Target, a UspA domain-containing protein from Pedobacter: MNTKKKASTKMILMLTEFSNRDKNATDAALKLAAKLGLNLMLLHAYPITVNAQSNARIENTKYLSEIDRHFDCEKERLLELLKTNYGGVSQPIIKSYSGEGSLSENVCGILEKEDIVMIVMGGRPARDNDYLFCTEIDEILYKTPRPVLIIPEKMGLEI

Starting binder, a 64-residue minibinder: MIEKVVKIASILVDSDDVEIIDEREKDGIIELEIMVGGRLFRAEFTEDGKPIVIEYYDPLFKKQ

Structure prediction before any mutation:
Amino acid sequence: MNTKKKASTKMILMLTEFSNRDKNATDAALKLAAKLGLNLMLLHAYPITVNAQSNARIENTKYLSEIDRHFDCEKERLLELLKTNYGGVSQPIIKSYSGEGSLSENVCGILEKEDIVMIVMGGRPARDNDYLFCTEIDEILYKTPRPVLIIPEKMGLEI
Amino acid sequence: MIEKVVKIASILVDSDDVEIIDEREKDGIIELEIMVGGRLFRAEFTEDGKPIVIEYYDPLFKKQ
């Protein structure tokens, strides 16, 4: 029963690929965090890059540098959005995390460490038939005990 | 659980104008369709109240 019951640590978890397809979902996650008095964590999972001969992870350094740049840009954008559009009573703390491996493994790991009340993710491209049958989305839906909000790219929300 | 879906949708579209369009149960899954502020949301959750997915969808993209 060793739980962290501090309400200021409750977070919405936004799963991002740093794609324009994620913009509406990220904006929705920020709005929900602000309106519900929650913080926001951005999560990006990156693939394991393994040299077949050495099992080395040297190329992960390139991914990490690029990931840091993307997080910095996204945090800047979201802070500006809060500044211009916020309701005045809540200022979410925006955290970021990147992890090597599958998206579902990273999500489950975060759920064990952080007080996540909801997961938000973007939809997949409409040209790929039904985005709800994507293996990545299916893994998240079946493995997580938390609500999942899916926000399509073409939702047209004015967050 | 329906209340949570409505609250999330109401925040997203800034409206308290809610109408339940459809509610079905099949194989322990409750499927909910609501309209909030003229926007459609679909939710699926278990009988235990664990939500599986909540999504906004545009009827024009559904079919035809």
């Amino acid at each position: 029963m060793n739980t962290k019951k501090k309400a200021s640590t409750k977070m919405i978890l936004m799963l991002t690929e740093f794609s324009n397809r994620d913009k509406n979902a990220t904006d929705a996650a920020l709005k929900l965090a602000a309106k519900l008095g929650l913080n926001l964590m951005l999560l990006h999972a990156y693939p394991i890059t393994v040299n077949a001969q050495s099992n080395a992870r040297i190329e992960n350094t390139k991914y990490l540098s690029e990931i840091d740049r993307h997080f910095d840009c996204e945090k800047e954008r979201l802070l500006e959005l809060l500044k211009t559009n916020y309701g005045g009573v809540s200022q979410p703390i925006i955290k970021s995390y990147s992890g090597e491996g599958s998206l579902s493994e990273n999500v489950c790991g975060i759920l064990e460490k952080e007080d996540i009340v909801m997961i938000v993710m973007g939809g997949r491209p409409a040209r790929d038939n039904d985005y709800l049958f994507c293996t990545e989305i299916d893994e998240i839906l079946y493995k997580t005990p938390r609500p999942v909000l899916i926000i399509p790219e073409k939702m047209g929300l004015e967050i | 659980m329906i209340e949570k879906v409505v609250k999330i949708a109401s925040i997203l579209v800034d409206s308290d104008d809610v109408e339940i369009i459809d509610e079905r149960e099949k194989d322990g899954i409750i499927e909910l369709e609501i309209m909030v502020g003229g926007r459609l949301f679909r939710a699926e959750f278990t009988e235990d109240g664990k939500p599986i997915v909540i999504e906004y969808y545009d009827p024009l993209f559904k079919k035809q």

The site joins a helical face of the target (A28, K31, L32, K35, L36) to a strand running from V148 to I151, with L141 and several loops nearby. At the start, the binder's first helix lays K7, I8, I11 and L12 against the helical face, and its fourth strand pairs with the target strand through I54.

All structures and binding effects here are model predictions, not experimental findings. Each step mutates the incumbent, the best design so far, and is compared with it.

## Step 1: position 50

What does K50→E do in the loop before the binder's fourth strand?

Prediction: The modelled interaction is essentially unchanged, and the incumbent stays. Lysine hydrogen-bonds to the backbone of target T144 and rests against P145, whereas glutamate finds no lasting partner. Binder Y56 gains a backbone hydrogen bond with target I150, so the lysine's contacts may be either dispensable or compensated.

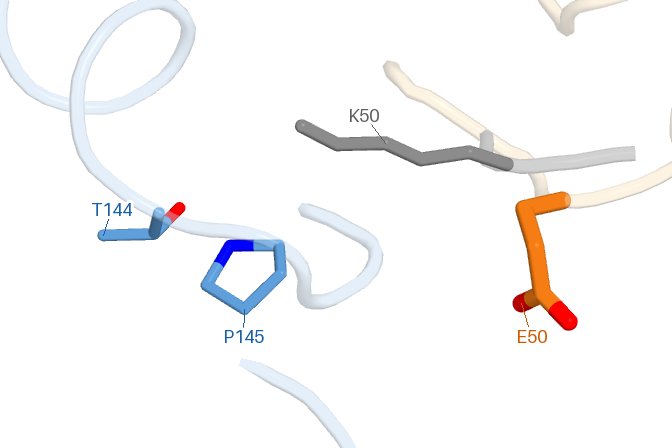
K50→E beside target T144 and P145, with the old side chain gray, the new one orange and target residues blue. Only one of the repeated predictions is pictured each time, with dashes for its possible hydrogen bonds; the text counts only contacts that most of the models share.

## Step 2: positions 7, 12 and 39

How does K7→W/L12→T/R39→F fare?

Prediction: It is a far poorer predicted binder, with no reliable placement on the target. In the incumbent, K7 lies against target L36, L12 nestles among A28, L32 and L149, and R39, on the third strand, grazes G156. Threonine's hydroxyl may suit that nonpolar patch badly, but the mutations cannot be judged separately.

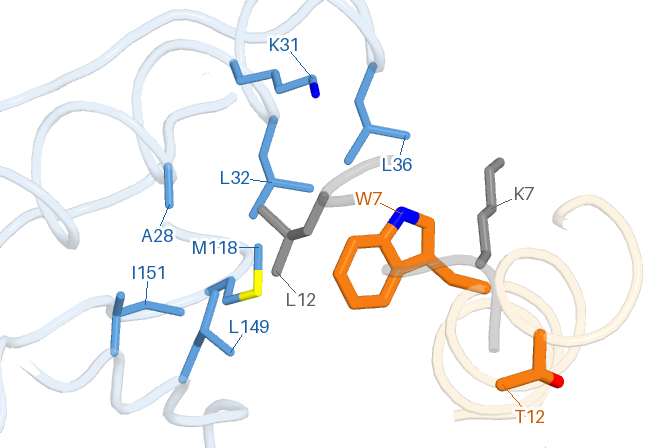
L12→T and K7→W laid onto the incumbent's pose, near target A28, L32, L36 and L149.

## Step 3: positions 7, 11 and 12

What follows from K7→R/I11→K/L12→M, all in the first helix?

Prediction: The modelled interaction gets much weaker, and the binder's position becomes uncertain. The original I11 covers target L32, K35 and L36, between the contacts of K7 and L12. A lysine there would bring positive charge close to target K31 and K35, a plausible but unisolated cause.

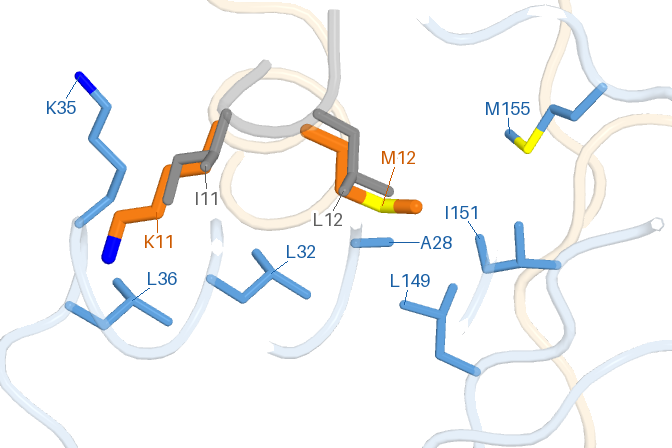
L12→M and I11→K laid onto the incumbent's pose, near target A28, L32, K35 and L36.

## Step 4: position 53

What happens with V53→D on the fourth strand?

Prediction: This variant is a poorer predicted binder. Valine sits against target L141 and I150, while aspartate only skims V148 and I150. A carboxylate is costly to strip of water and offers these hydrocarbon neighbours little, which probably outweighs a new contact between binder Y56 and target L157.

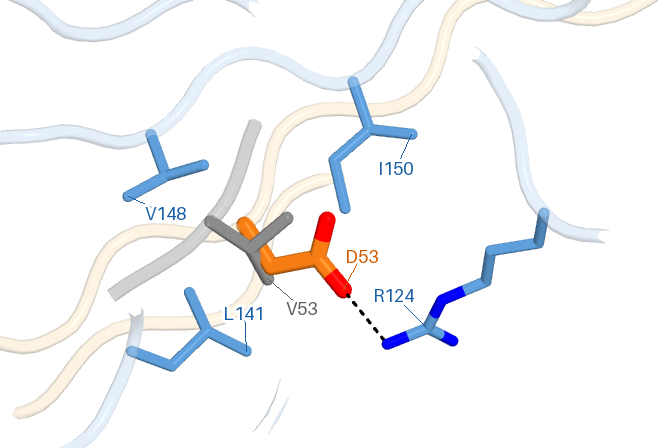
V53→D with target R124, L141, V148 and I150.

## Step 5: position 12

What is the effect of L12→V in the first helix?

Prediction: The modelled interaction holds about level, so the incumbent remains. Valine keeps target A28, L32 and the backbone hydrogen bond to K31, but no longer reaches L149. As the binder repositions, its I11 trades a hydrogen bond to K31 for side-chain contact, and Y56 gains contact with target P152 and a backbone bond to I150. A smaller nonpolar residue seems tolerable here.

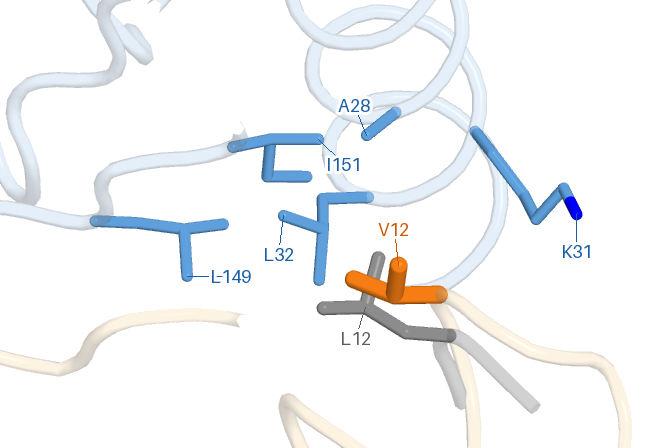
L12→V among target A28, K31, L32, L149 and I151.

## Step 6: positions 12, 53 and 56

Where does L12→M/V53→F/Y56→D lead?

Prediction: The result is a much poorer predicted binder, seated differently. M12 meets target I151 instead of A28, L32 and L149. F53 gives up L141 and I150 and merely brushes V148, while D56 loses the tyrosine's contact with M155 and hardly reaches P152. Nonpolar contact thins at all three positions, and any of them could contribute.

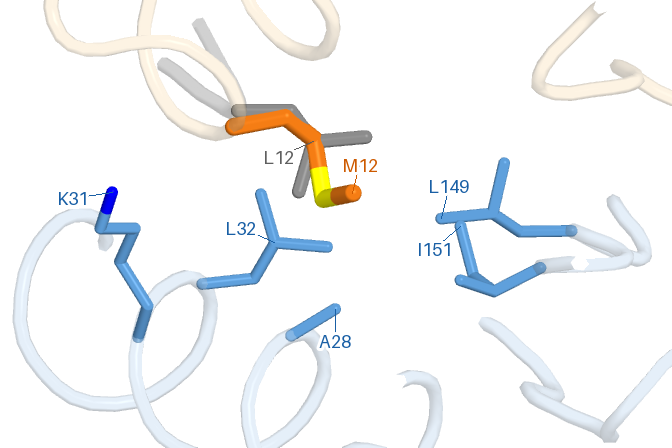
L12→M with target A28, K31, L32, L149 and I151.

## Step 7: positions 12, 53 and 56

What about L12→K/V53→K/Y56→W at the same positions?

Prediction: The modelled interaction is far weaker, and no dependable arrangement emerges. The lysines replace residues that face target A28, L32 and L149 on one side and L141 and I150 on the other. Burying charge there is likely unfavorable. Nothing can be concluded about tryptophan in place of the tyrosine beside target M155.

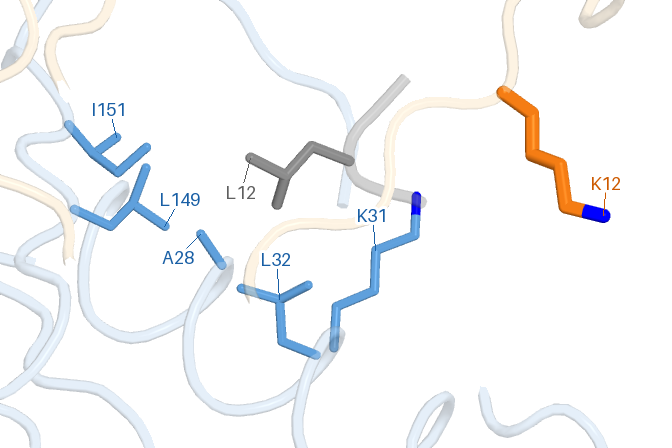
L12→K laid onto the incumbent's pose, near target A28, K31, L32 and L149.

## Step 8: position 54

How does the paired strand respond to I54→L?

Prediction: The modelled interaction gets weaker. Both residues form backbone hydrogen bonds with target V148 and I150 and lie against L149, so the contacts do not explain the loss. The binder does move, and isoleucine's branching near the backbone, which favors strands, may hold this segment in better shape.

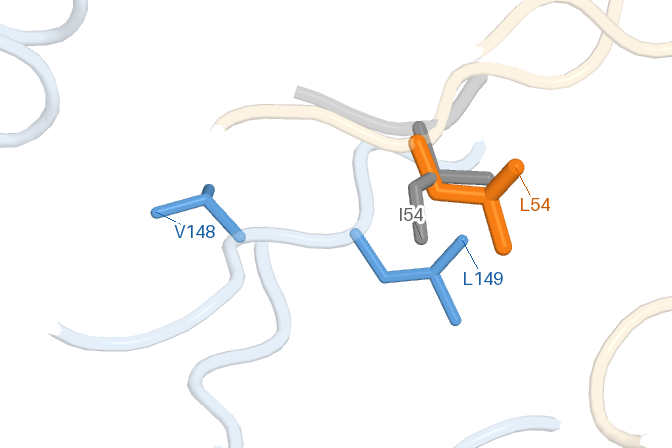
I54→L beside target V148 and L149.

## Step 9: positions 11, 52 and 61

What comes of I11→F/I52→D/F61→Q?

Prediction: The design becomes a far poorer predicted binder and settles in a changed position. F11 still covers target L32, K35 and L36 but loses the backbone hydrogen bond to K31. D52 leaves L141 for P147 and pairs its backbone with V148, and Q61, in the binder's tail, comes just within reach of K154. Even a new salt bridge from binder D14 to target K35 does not compensate. Losing L141 may matter, though it is not tested alone.

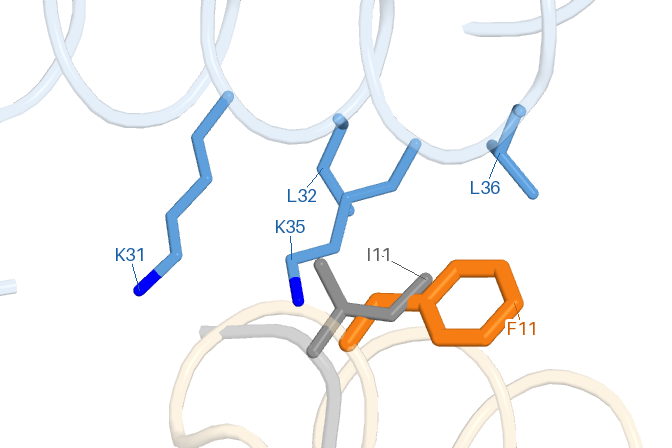
I11→F against target K31, L32, K35 and L36.

## Step 10: position 12

What does L12→M do by itself?

Prediction: On its own, it weakens the modelled interaction. The binder shifts, and methionine keeps the backbone bond to target K31 but exchanges A28, L32 and L149 for I151. Since valine also gives up L149 without evident cost, contact with A28 and L32 looks the more important. This mutation may account for part of the losses in steps 3 and 6.

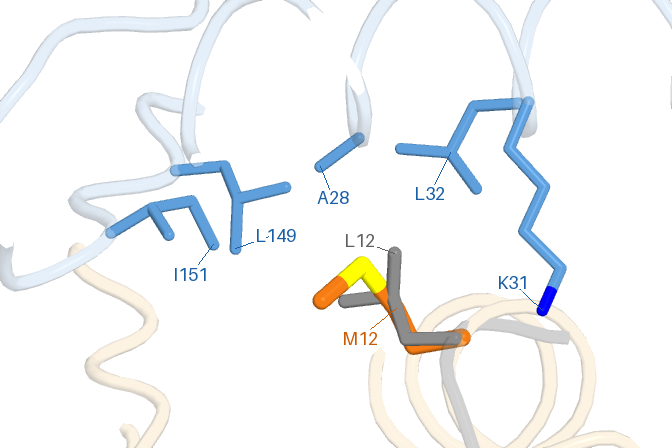
L12→M amid target A28, K31, L32, L149 and I151.

## Step 11: position 52

How does I52→K play out at the start of the fourth strand?

Prediction: The modelled interaction gets stronger, and this design becomes the incumbent. Lysine retains isoleucine's contact with target L141 and adds hydrogen bonds to the backbones of L141 and T144. With the binder slightly differently arranged along the strand, K52 also pairs with target V148, and Y56 with I150. Lysine probably suits this spot because its hydrocarbon stem can cover the leucine while its amine reaches backbone carbonyls.

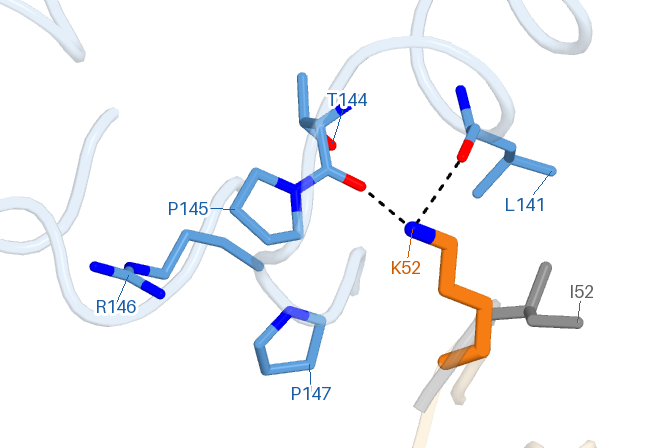
I52→K beside target L141, T144, P145, R146 and P147.

## Step 12: positions 11, 14 and 39

What does I11→V/D14→N/R39→Y do to the new incumbent?

Prediction: It yields a poorer predicted binder. The shorter V11 keeps target L32 and K35 but misses L36. In the loop after the helix, N14 reduces a salt bridge with target K31 to a neutral hydrogen bond. Y39 only grazes G156, whose backbone the arginine bonds to in the incumbent. These losses may add up, but their shares are unknown.

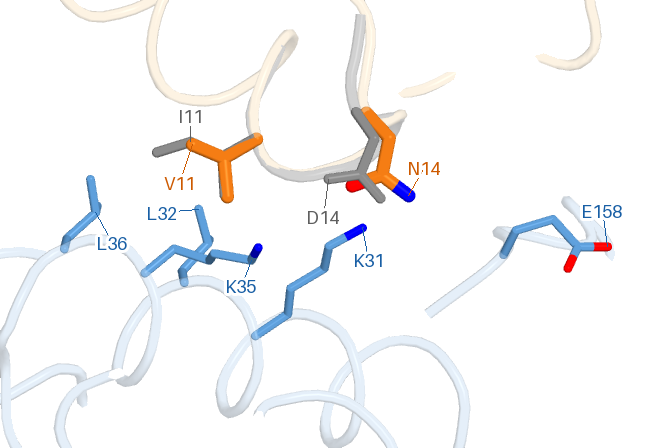
I11→V and D14→N with target K31, L32, K35 and L36.

## Step 13: position 13

What changes with V13→I at the end of the first helix?

Prediction: The modelled interaction stays about the same, and the mutation is not kept. Either side chain has only glancing contact with target L157, so the extra carbon apparently finds little to cover. Binder F61 comes to rest against target K154 without clear benefit.

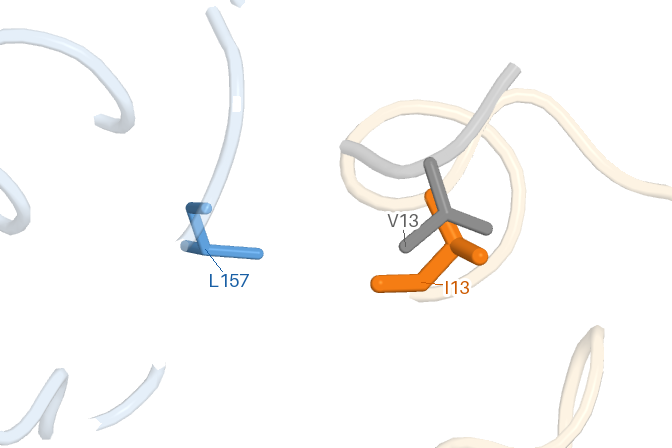
V13→I near target L157.

## Step 14: positions 14, 39 and 55

How does the design respond to D14→E/R39→L/E55→R?

Prediction: The modelled interaction weakens sharply. E14 preserves the salt bridge to target K31, though binder I11 loses its hydrogen bond to that residue. L39 forfeits G156 and scarcely meets L157. On the fourth strand, R55 keeps target I150 and adds F133. These contacts do not readily explain so large a drop; the charge reversal at 55, near target R124, is one untested possibility.

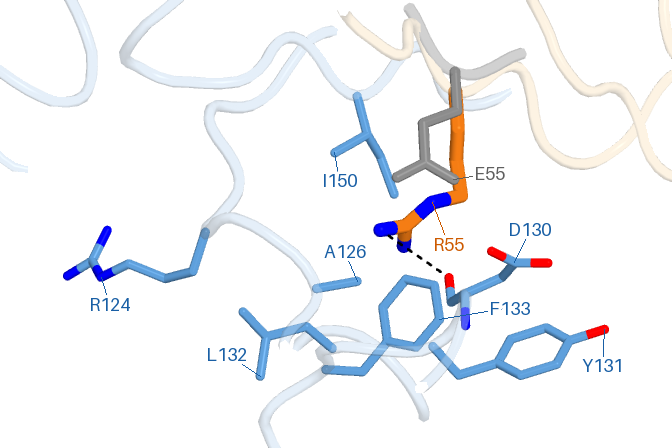
E55→R with target R124, D130, Y131, F133 and I150.

## Step 15: position 12

What does L12→V do now that K52 is present?

Prediction: The variant is a comparable predicted binder, and leucine stays. Valine again holds target A28 and L32 while letting go of L149. Binder I11 swaps its hydrogen bond to target K31 for side-chain contact, and D14 loses its salt bridge to K31, which suggests that the bridge is not essential.

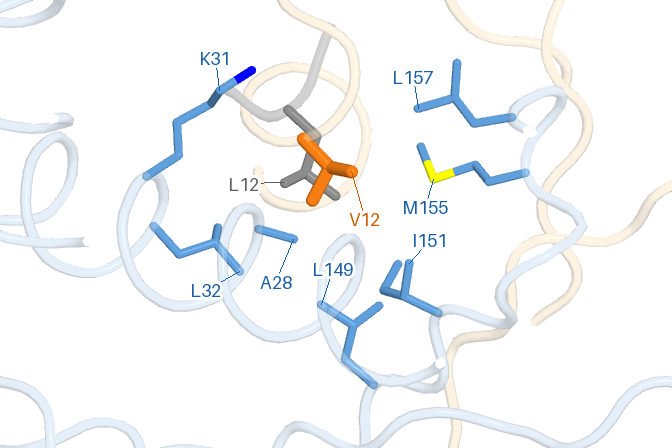
L12→V surrounded by target A28, K31, L32, L149 and I151.

## Step 16: positions 12, 52 and 53

What results from L12→F/K52→Q/V53→L?

Prediction: This is a much poorer predicted binder, for which no trustworthy pose is found. Phenylalanine may crowd the space by target A28, L32 and L149. Glutamine removes the charged amine that reaches the L141 and T144 backbones, and leucine alters the shape facing L141. None can be singled out.

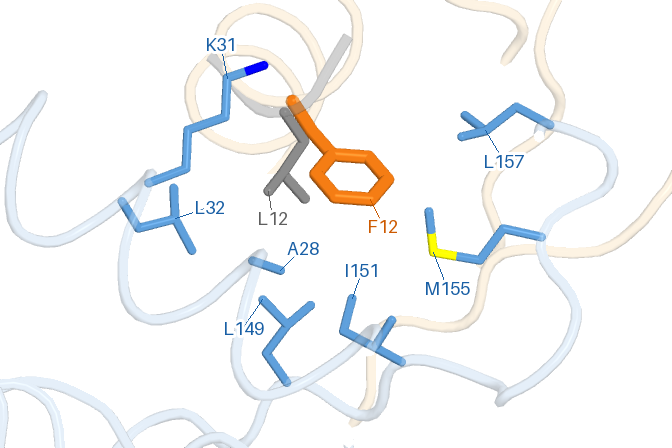
L12→F with target A28, K31, L32, L149 and I151.

## Step 17: position 8

How does the first helix take I8→V?

Prediction: There is little change in the modelled interaction, and the incumbent keeps isoleucine. Both residues touch target L32, with valine meeting L149 in place of M118. One nonpolar contact appears to stand in for another.

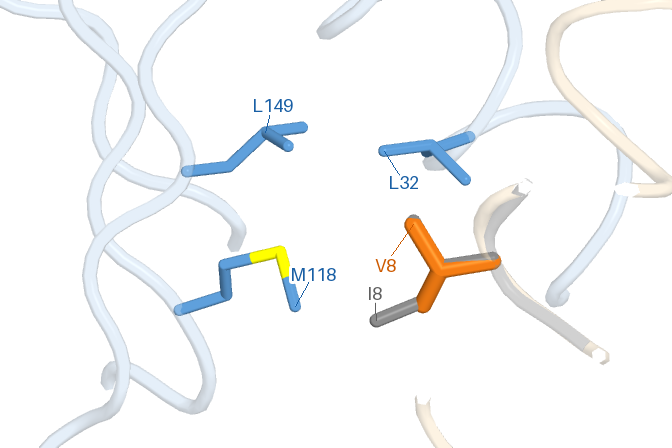
I8→V among target L32, M118 and L149.

## Step 18: position 56

What is the effect of Y56→M on the fourth strand?

Prediction: It makes a better predicted binder, which takes over as the incumbent. Methionine preserves the backbone bond to target I150 and the contact with M155, and exchanges L157 for I151 and P152. Its flexible, nonpolar chain may fit the end of the target strand more closely than a rigid ring does.

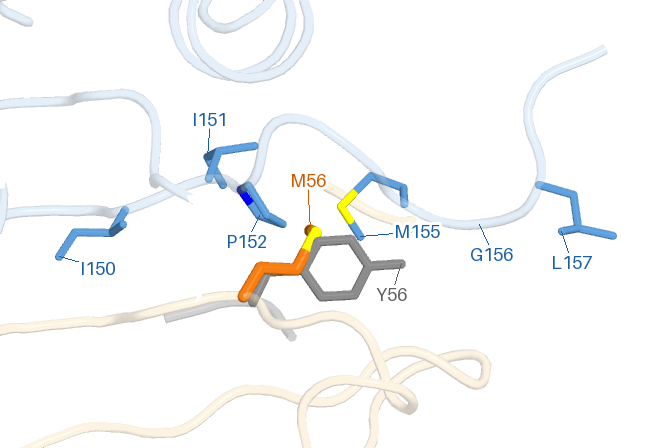
Y56→M beside target I150, I151, P152, M155 and L157.

## Step 19: positions 39, 51 and 57

What happens with R39→A/P51→L/Y57→F?

Prediction: The modelled interaction gets stronger, and all three mutations are kept. In the loop before the fourth strand, L51 lies firmly against target P147, which proline only brushes. A39 gives up the arginine's contact and backbone hydrogen bond with target M155, and just grazes L157. F57, like tyrosine, stays at the fringe of P152. The leucine is a plausible source of the gain, but no variant isolates it.

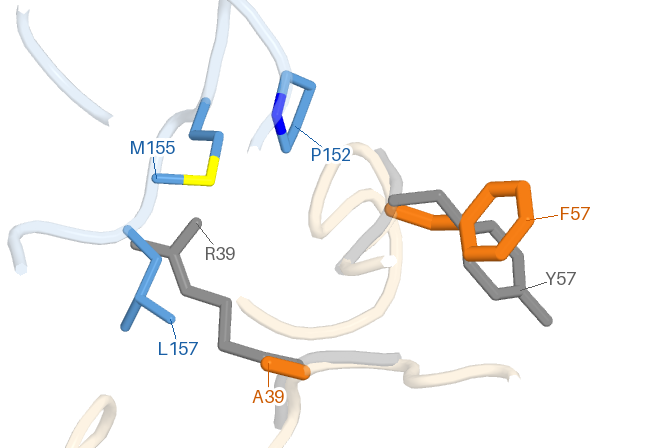
R39→A and Y57→F near target P152, M155 and L157.

## The resulting design

The best design overall carries R39→A/P51→L/I52→K/Y56→M/Y57→F: MIEKVVKIASILVDSDDVEIIDEREKDGIIELEIMVGGALFRAEFTEDGKLKVIEMFDPLFKKQ

It is a far better predicted binder than the starting design, and its interface is modelled with confidence.

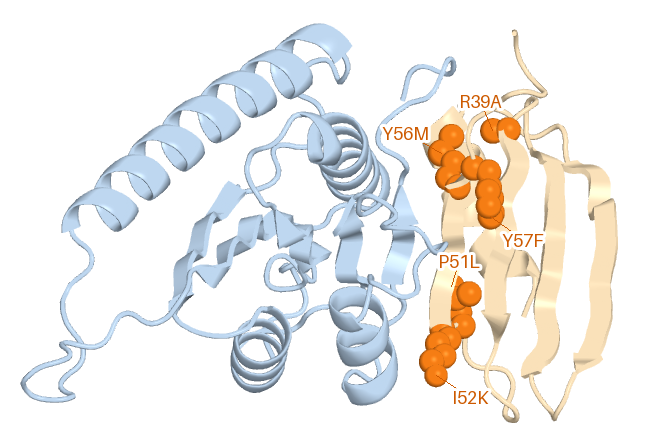
The whole final complex, with the target pale blue, the binder pale orange and side chains that differ from the start as orange spheres.

## What the target wants

On the helical face, the predictions favor aliphatic residues at binder positions 8, 11 and 12, covering target A28, L32 and L36. Valine is tolerated at 8 or 12, but methionine at 12 is disfavored. D14 pairs with target K31, though that bridge appears dispensable.

Along the strand, they favor backbone pairing from binder 52, 54 and 56 to target V148 and I150. Position 54 prefers isoleucine to leucine, and 53 suits a small nonpolar residue facing L141 and I150. Lysine is favored at 52, although its hydrogen bonds to L141 and T144 are not evident in the final model. Methionine at 56 covers target I151, P152, M155 and I159. Leucine at 51 is supported only together with A39 and F57.

The predictions argue against aspartate at 53 and, less directly, against charge at 11 or 12 and aromatic rings at 11, 12 or 53, which appear only in combinations. Overall, they favor closely fitting nonpolar side chains along the helix and paired strand, with charges placed where they can reach a polar partner.